Substitutions in a minibinder against a DUF1987 family protein

The target is a DUF1987 family protein from a Sphingobacteriaceae bacterium. The site spans two of its helices and the adjoining loops, and the binder is a 64-residue minibinder with three helices.

Target sequence: MSSETIHIEAQEDTPMVKHEIEGNSNVITIAGVSMPENTLDFYIPLLQQIDQVCSGAKKNKLIFHLEYMNSMSNKQVLKLISSTFKNDPELKVIWKFSNGDELIKMKGEEMRSILDGVDFSIEEAITL

Starting binder: RKTVEEWEREIDFDDGDHLELLRIFRRVLLERYGNLRAALYATDEQIDDLMDAAMEELVAKKMQ

Predicted structure:
Amino acid sequence: MSSETIHIEAQEDTPMVKHEIEGNSNVITIAGVSMPENTLDFYIPLLQQIDQVCSGAKKNKLIFHLEYMNSMSNKQVLKLISSTFKNDPELKVIWKFSNGDELIKMKGEEMRSILDGVDFSIEEAITL
Amino acid sequence: RKTVEEWEREIDFDDGDHLELLRIFRRVLLERYGNLRAALYATDEQIDDLMDAAMEELVAKKMQ
Repeated sequence: MSSETIHIEAQEDTPMVKHEIEGNSNVITIAGVSMPENTLDFYIPLLQQIDQVCSGAKKNKLIFHLEYMNSMSNKQVLKLISSTFKNDPELKVIWKFSNGDELIKMKGEEMRSILDGVDFSIEEAITL
Repeated sequence: RKTVEEWEREIDFDDGDHLELLRIFRRVLLERYGNLRAALYATDEQIDDLMDAAMEELVAKKMQ
């Protein structure tokens, strides 16, 4: 019980969230569809959990692989990255997009531009 | 002024609208603070205010 973990199963309108430890880094992956009917019911507890995990001495990485996100989710993702960056200015963000998903790719480009100063890479997800 | 949440319940926005909102937000952030790094240090309330302002602009454009 010495390691804290986050594990949220994907639902129809909310993404999965998985927390793994890789070396001296917390790696949190958020993937799937984000258009919750009650956005704050999903994101308030998630922000609190990520803040708790990411406020320690470890390095932090956030991986986003969203297939859809509405504007309420855009706002919450911005808040999540900003809050985690305040805890760890060395935060690494990896924004993945599925092959052919130009809208998710372009949302990542806008997020990166808005969050000027975050180590933010945009990567096509590789399907084998 | 309505919030992003209130507008999104009232108007059927498509994927392009969600992207356009981010573009408007970026411009409003730059206009109000003179630099984009302000988002990294903004409070939740500041982000809400900026996003609400951006949404009002998107809605006005869409309703023309």

In the starting model, binder helix 1 meets target N70, S71 and M72, where a loop enters a helix. Helix 2 runs from target Y68 to I114, the following loop lies against target S82 and F85, and helix 3 faces target K75 and K79. All structures and effects here are computed, not measured, and rest on how a predicted interface is rated.

Step 1. With I47E and D52W, predicted binding to the target drops sharply. In binder helix 3, I47 rests against target K79, whereas E47 only grazes target K75 and K79. D52 brushes target K75, and W52 finds no lasting partner. Nearby lysines do not guarantee that an added acid helps: position 47 may need to cover their hydrocarbon stems, although the tryptophan could share the blame.

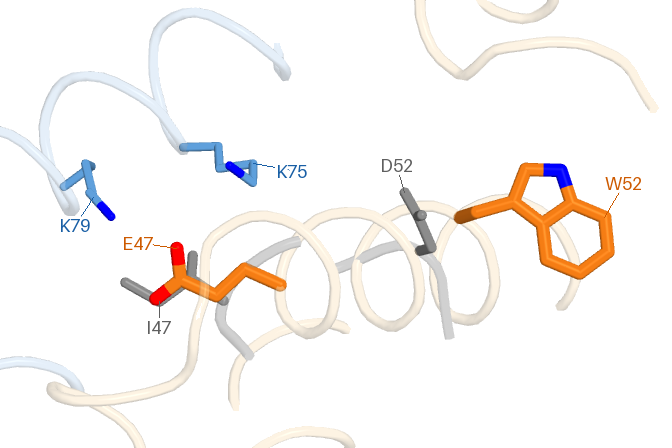
I47E and D52W near target K75 and K79, with old side chains gray, new ones orange and target residues blue. The close-ups each come from a single predicted structure, whose polar contacts are dashed; some don't hold up in repeat predictions, and the text doesn't count them.

Step 2. The E8Y, Y41L variant is predicted to bind less tightly than the running best, still the starting design. Binder E8 hydrogen-bonds to the backbone of target S71 and M72, where the start of a helix suits a carboxylate. Y8 trades these bonds for one to target N70. In the binder loop, L41 gives up the tyrosine's contact with target F85, so either change could explain the predicted loss.

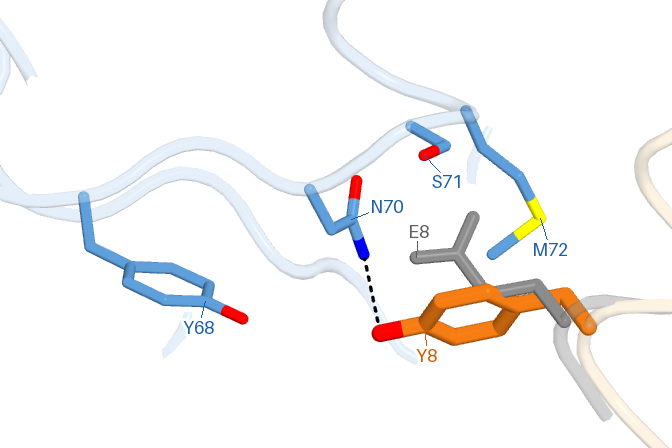
E8Y beside target Y68, N70, S71 and M72.

Step 3. R9N with L22N appears to impair modelled binding severely. Binder R9 has no stable contact, but L22, in helix 2, sits among target N74, K107, E110 and M111. The variant cannot be placed reliably, so its contacts are unknown. Putting a polar amide in place of the well-packed leucine is the likelier cause.

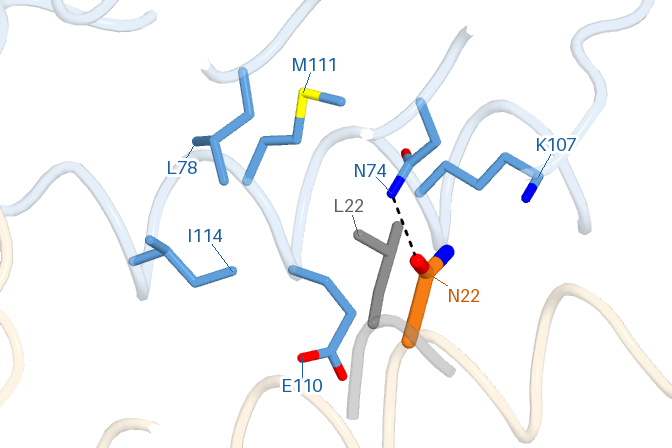
L22N among target N74, L78, K107, E110, M111 and I114.

Step 4. With V4Y and E8H, binding falls steeply, per the model. Binder Y4 keeps the valine's contacts with target S71 and M72, reaches target K75 and takes over the backbone hydrogen bonds that E8 makes and H8 lacks. Meanwhile, binder D15 and H18 lose interactions with target Y68. Supplying those backbone bonds from another position does not seem enough to preserve the interface.

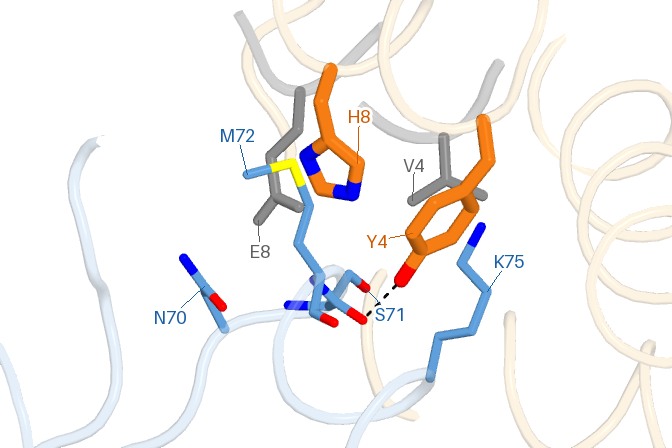
V4Y and E8H beside target N70, S71, M72 and K75.

Step 5. The E8Y, H18T variant is expected to bind less tightly than the running best. Binder Y8 lies against target S71 and M72 without bonding to their backbone. In helix 2, T18 still touches target N70 and S71 but lacks the histidine's hydrogen bonds to target Y68 and S71. Contact alone seems a poor replacement for these directed bonds.

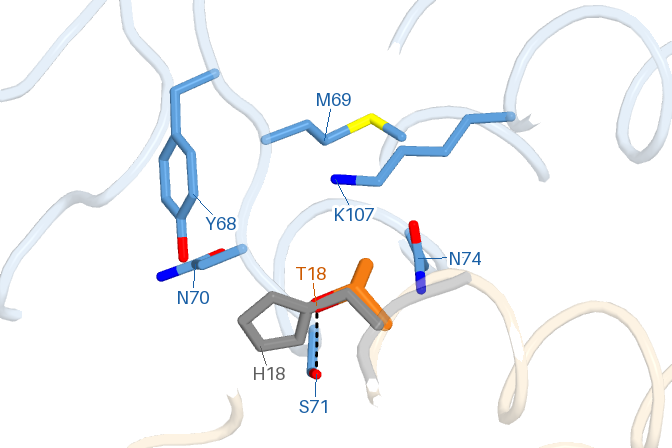
H18T near target Y68, N70, S71 and N74.

Step 6. L30R with A38S appears to improve predicted binding, and both are carried forward. Neither original residue holds a contact. Binder R30, in helix 2, now hydrogen-bonds to target S113, and S38, in the loop, bonds to the backbone of target I114 and D116. Binder R26 also gains a salt bridge to target E110, and A39 a backbone bond to target I114. The new donors plausibly secure the end of this target helix.

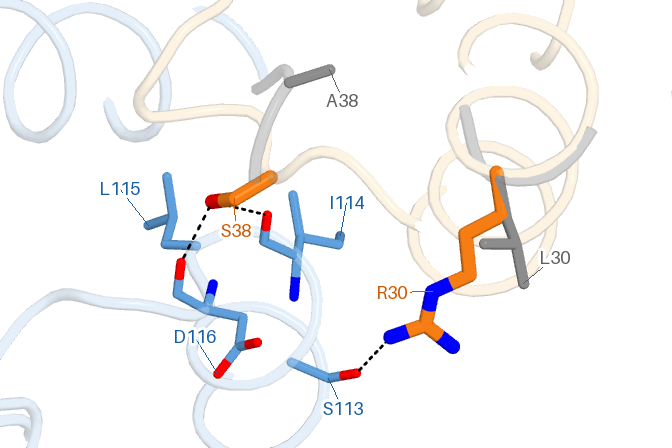
A38S and L30R beside target S113, I114, L115 and D116.

Step 7. With F25L and A39G, predicted binding holds about steady, and neither is kept. Binder L25 retains the phenylalanine's contact with target I114 but loses target L78. G39 keeps its backbone bond to target I114, while losing the packing there and a bond to target S82. Those interactions may be dispensable, or offset by a new salt bridge from binder D15 to target K107.

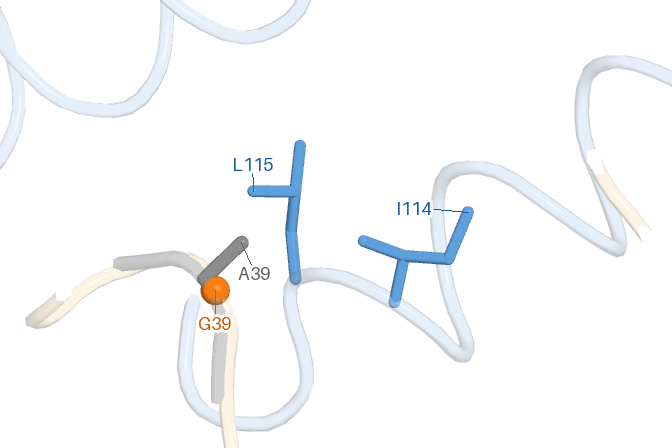
A39G beside target I114 and L115.

Step 8. The L40H, I47Q variant may well bind more weakly than the running best, by prediction. Binder L40 fills a nonpolar patch formed by target F85, L115, G117 and V118. H40 loses the last two and the backbone bond to target S82, suggesting that a polar ring fits poorly. Binder Q47 exchanges the isoleucine's contact with target K79 for one with L78 and a hydrogen bond to S82, without rescuing the pair.

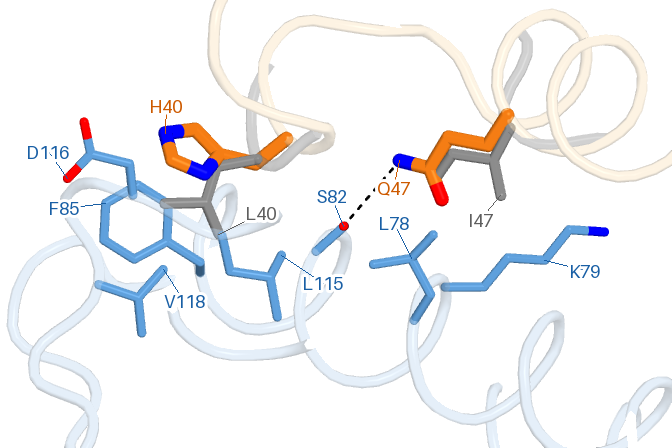
L40H and I47Q among target L78, K79, S82, F85, L115 and V118.

Step 9. V4A with N35P appears to strengthen modelled binding, and both join the running best. Binder A4 keeps target M72 but no longer reaches S71, and loop position 35 has no steady contact before or after. The contacts do not explain the gain. Proline might stiffen the loop, or alanine might let helix 1 settle more easily.

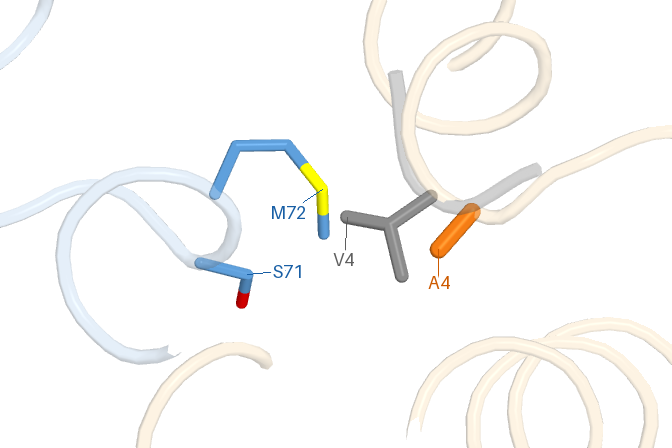
V4A beside target S71 and M72.

Step 10. With E5P and L22I, computed binding drops sharply. Binder P5 loses the glutamate's salt bridge to target K75 and its contact with M72, and proline may also distort helix 1. Where L22 touches target N74, K107, E110, M111 and I114, I22 keeps only E110. Isoleucine branches closer to the backbone, so shape probably matters here as well as hydrophobicity.

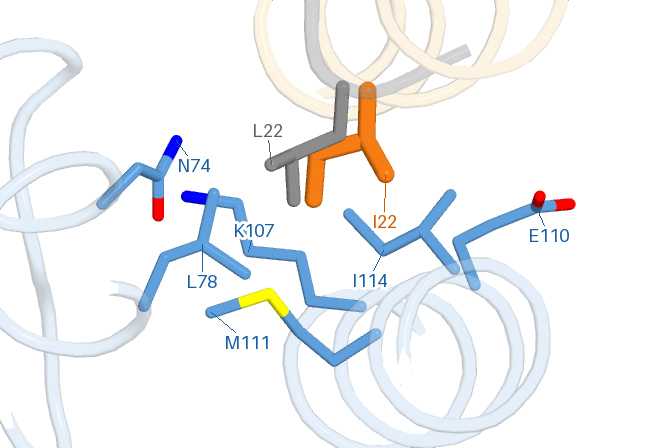
L22I among target N74, K107, E110, M111 and I114.

Step 11. The R30L, S38A variant is predicted to bind less tightly than the running best. Undoing step 6 removes the hydrogen bonds from these positions to the backbone of target S113 and D116. The salt bridge from binder R26 and the bond from binder A39 to target I114 go too. This supports the value of the pair without separating its members.

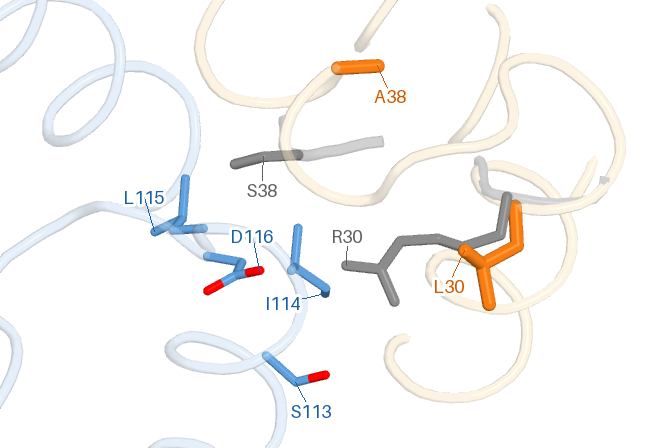
S38A and R30L beside target S113, I114, L115 and D116.

Step 12. L29Y with M51D appears to weaken predicted binding greatly. Binder L29 only skims target I114, while M51, in helix 3, lies against target K75. No dependable arrangement emerges for the variant, so any explanation is tentative. Aspartate may place a charge where a long nonpolar chain is needed, or tyrosine may crowd the binder's fold.

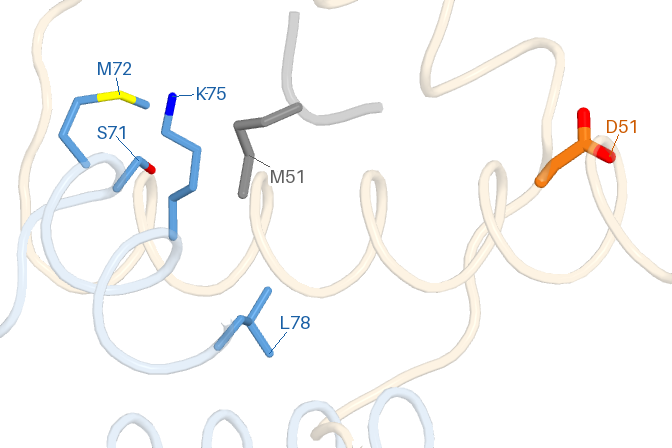
M51D, with the variant laid onto the earlier design's pose, near target S71, M72, K75 and L78.

Step 13. With E8D and H18Y, binding declines, per the model. Binder D8 preserves the bonds to the backbone of target S71 and M72, though the shorter acid no longer packs against M72. Y18 touches target Y68, N70 and S71 but makes none of the histidine's hydrogen bonds. As in step 5, their loss is a plausible cost, but position 8 changes too.

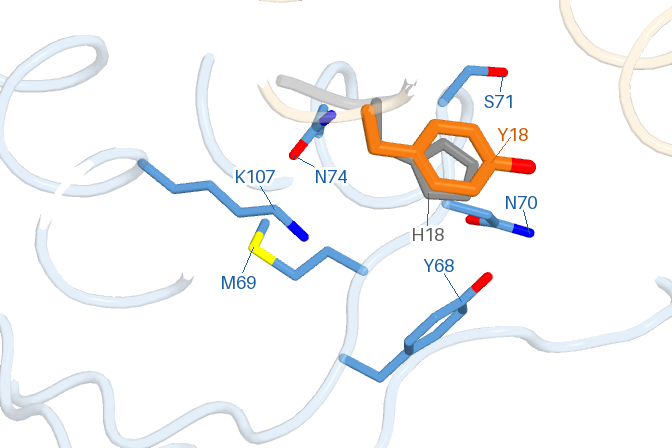
H18Y near target Y68, N70, S71 and N74.

Step 14. The A4L, E5Y variant is expected to hold the target less tightly than the running best. Binder L4 extends beyond target M72 to S71 and K75. Y5 stays against target M72 but cannot make the glutamate's salt bridge to K75. Added bulk on helix 1 apparently fails to repay the lost charge pair, and may itself be unwelcome.

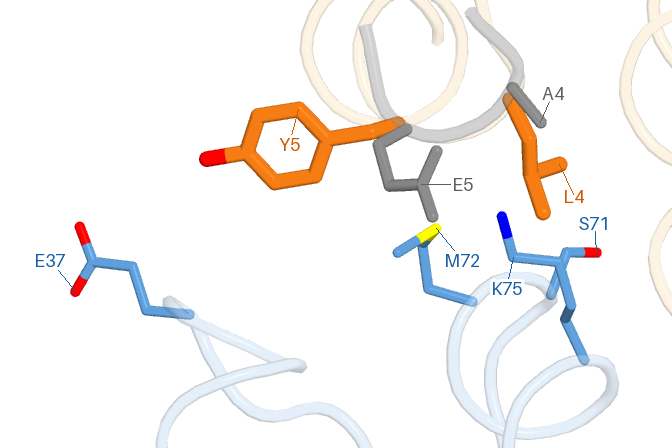
A4L and E5Y near target E37, S71, M72 and K75.

Step 15. E8F with L21Y appears to impair computed binding severely. Binder F8 still touches target N70, S71 and M72, but its ring cannot replace the hydrogen bonds to the backbone. Y21 presses against target S71, which L21 only brushes. Binder A4 also loses target M72, and E5 its salt bridge, suggesting that the rings disturb the seating of helix 1.

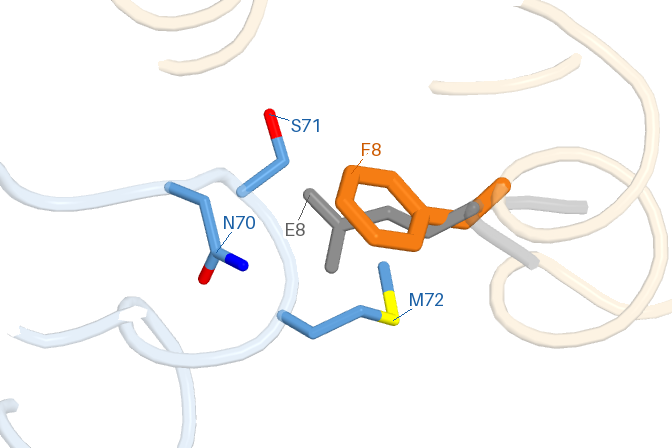
E8F beside target N70, S71 and M72.

Step 16. With L22T and A39L, predicted binding falls steeply. Binder T22, like I22, retains only target E110 from the leucine's neighbors. L39 keeps its backbone bonds to target S82 and I114, though it no longer packs against I114. Position 22 is the stronger suspect, since asparagine, isoleucine and threonine there all accompany large losses.

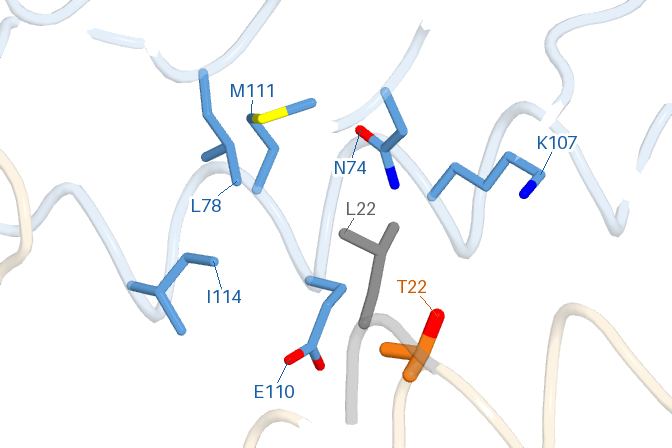
L22T among target N74, K107, E110, M111 and I114.

Step 17. The L21A, R37A variant may well bind more tightly than the running best, per the model, and replaces it. Binder A21, like the leucine, hardly reaches target S71, and loop position 37 has no lasting contact either way. Elsewhere, binder D15 gains a salt bridge to target K107, and binder M55 meets target S71. The benefit seems indirect, perhaps because trimming a side chain lets neighbors settle closer.

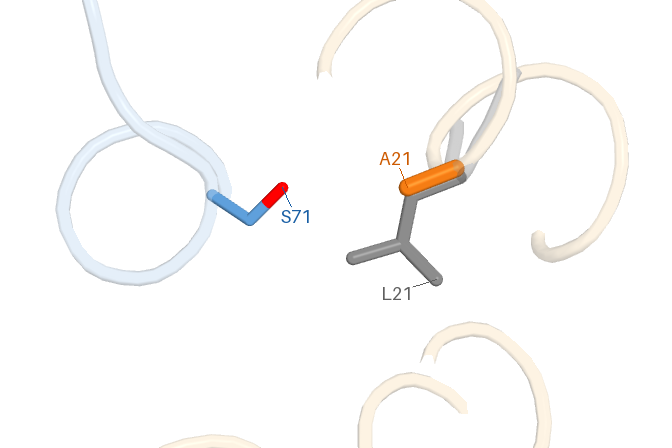
L21A beside target S71.

Step 18. D15S with L29I appears to reduce modelled binding greatly. Binder D15 touches target Y68 and L103 and pairs with K107, while S15 keeps none of this. I29 loses the leucine's faint contact with target I114. Helix 1 also sheds interactions with target M72 and K75, so the aspartate may help position this whole end of the binder.

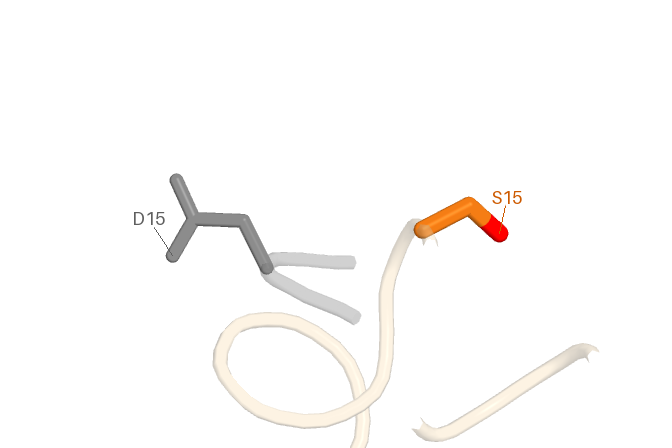
D15S, with the old binder laid onto the new pose and no target residue close enough to be drawn.

Step 19. With H18Q and L19D, predicted binding drops sharply. Binder Q18 keeps a hydrogen bond to target Y68 but loses those to S71. L19 lies against target M106 and K107, which D19 only grazes, and binder D15 loses its salt bridge to that lysine. A short acid probably suits this largely nonpolar surface poorly, though both substitutions may contribute.

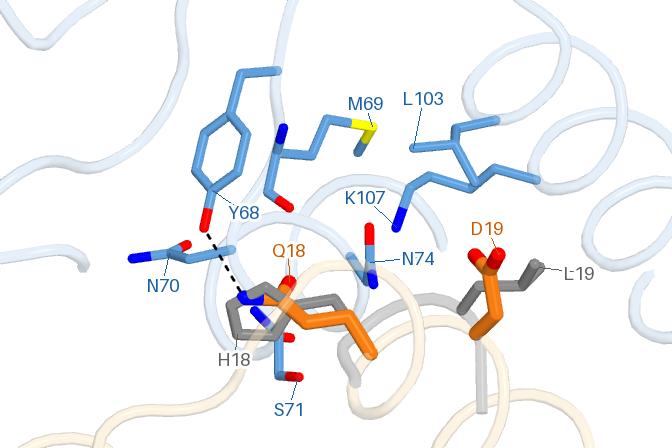
H18Q and L19D near target Y68, N70, S71, L103 and K107.

The best design overall comes from step 17 and carries V4A, L21A, L30R, N35P, R37A and A38S. It is predicted to bind far better than the start, and its interface is modelled with confidence.

Final binder: RKTAEEWEREIDFDDGDHLEALRIFRRVLRERYGPLASALYATDEQIDDLMDAAMEELVAKKMQ

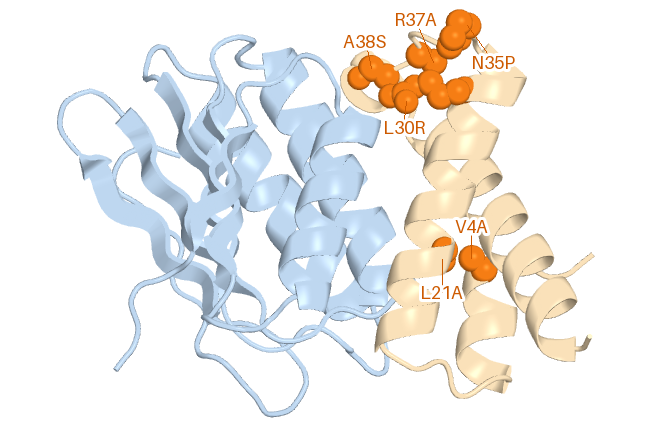
The final complex, with the target pale blue, the binder pale orange and side chains that differ from the start as orange spheres.

Because substitutions come in pairs, preferences at single positions are inferences. The predictions favor a nonpolar framework: binder L22 between the target helices, L19 against target M106, L40 in the patch by target F85, and I47 and M51 along the target lysines. Around it they favor binder E8 bonding to the backbone of target S71 and M72, binder H18 bridging target Y68 and S71, and acids at binder positions 5 and 15 facing target K75 and K107. Hydrogen-bond donors at binder positions 30 and 38 suit the target backbone from S113 to D116.

The predictions also favor alanine at binder positions 4, 21 and 37 and proline at 35, for reasons the direct contacts leave open, and they tolerate F25L with A39G. They disfavor polar or beta-branched replacements for L22, polar groups at the other framework positions, and rings that add contact at the expense of hydrogen bonds or salt bridges near target S71, M72 and K75.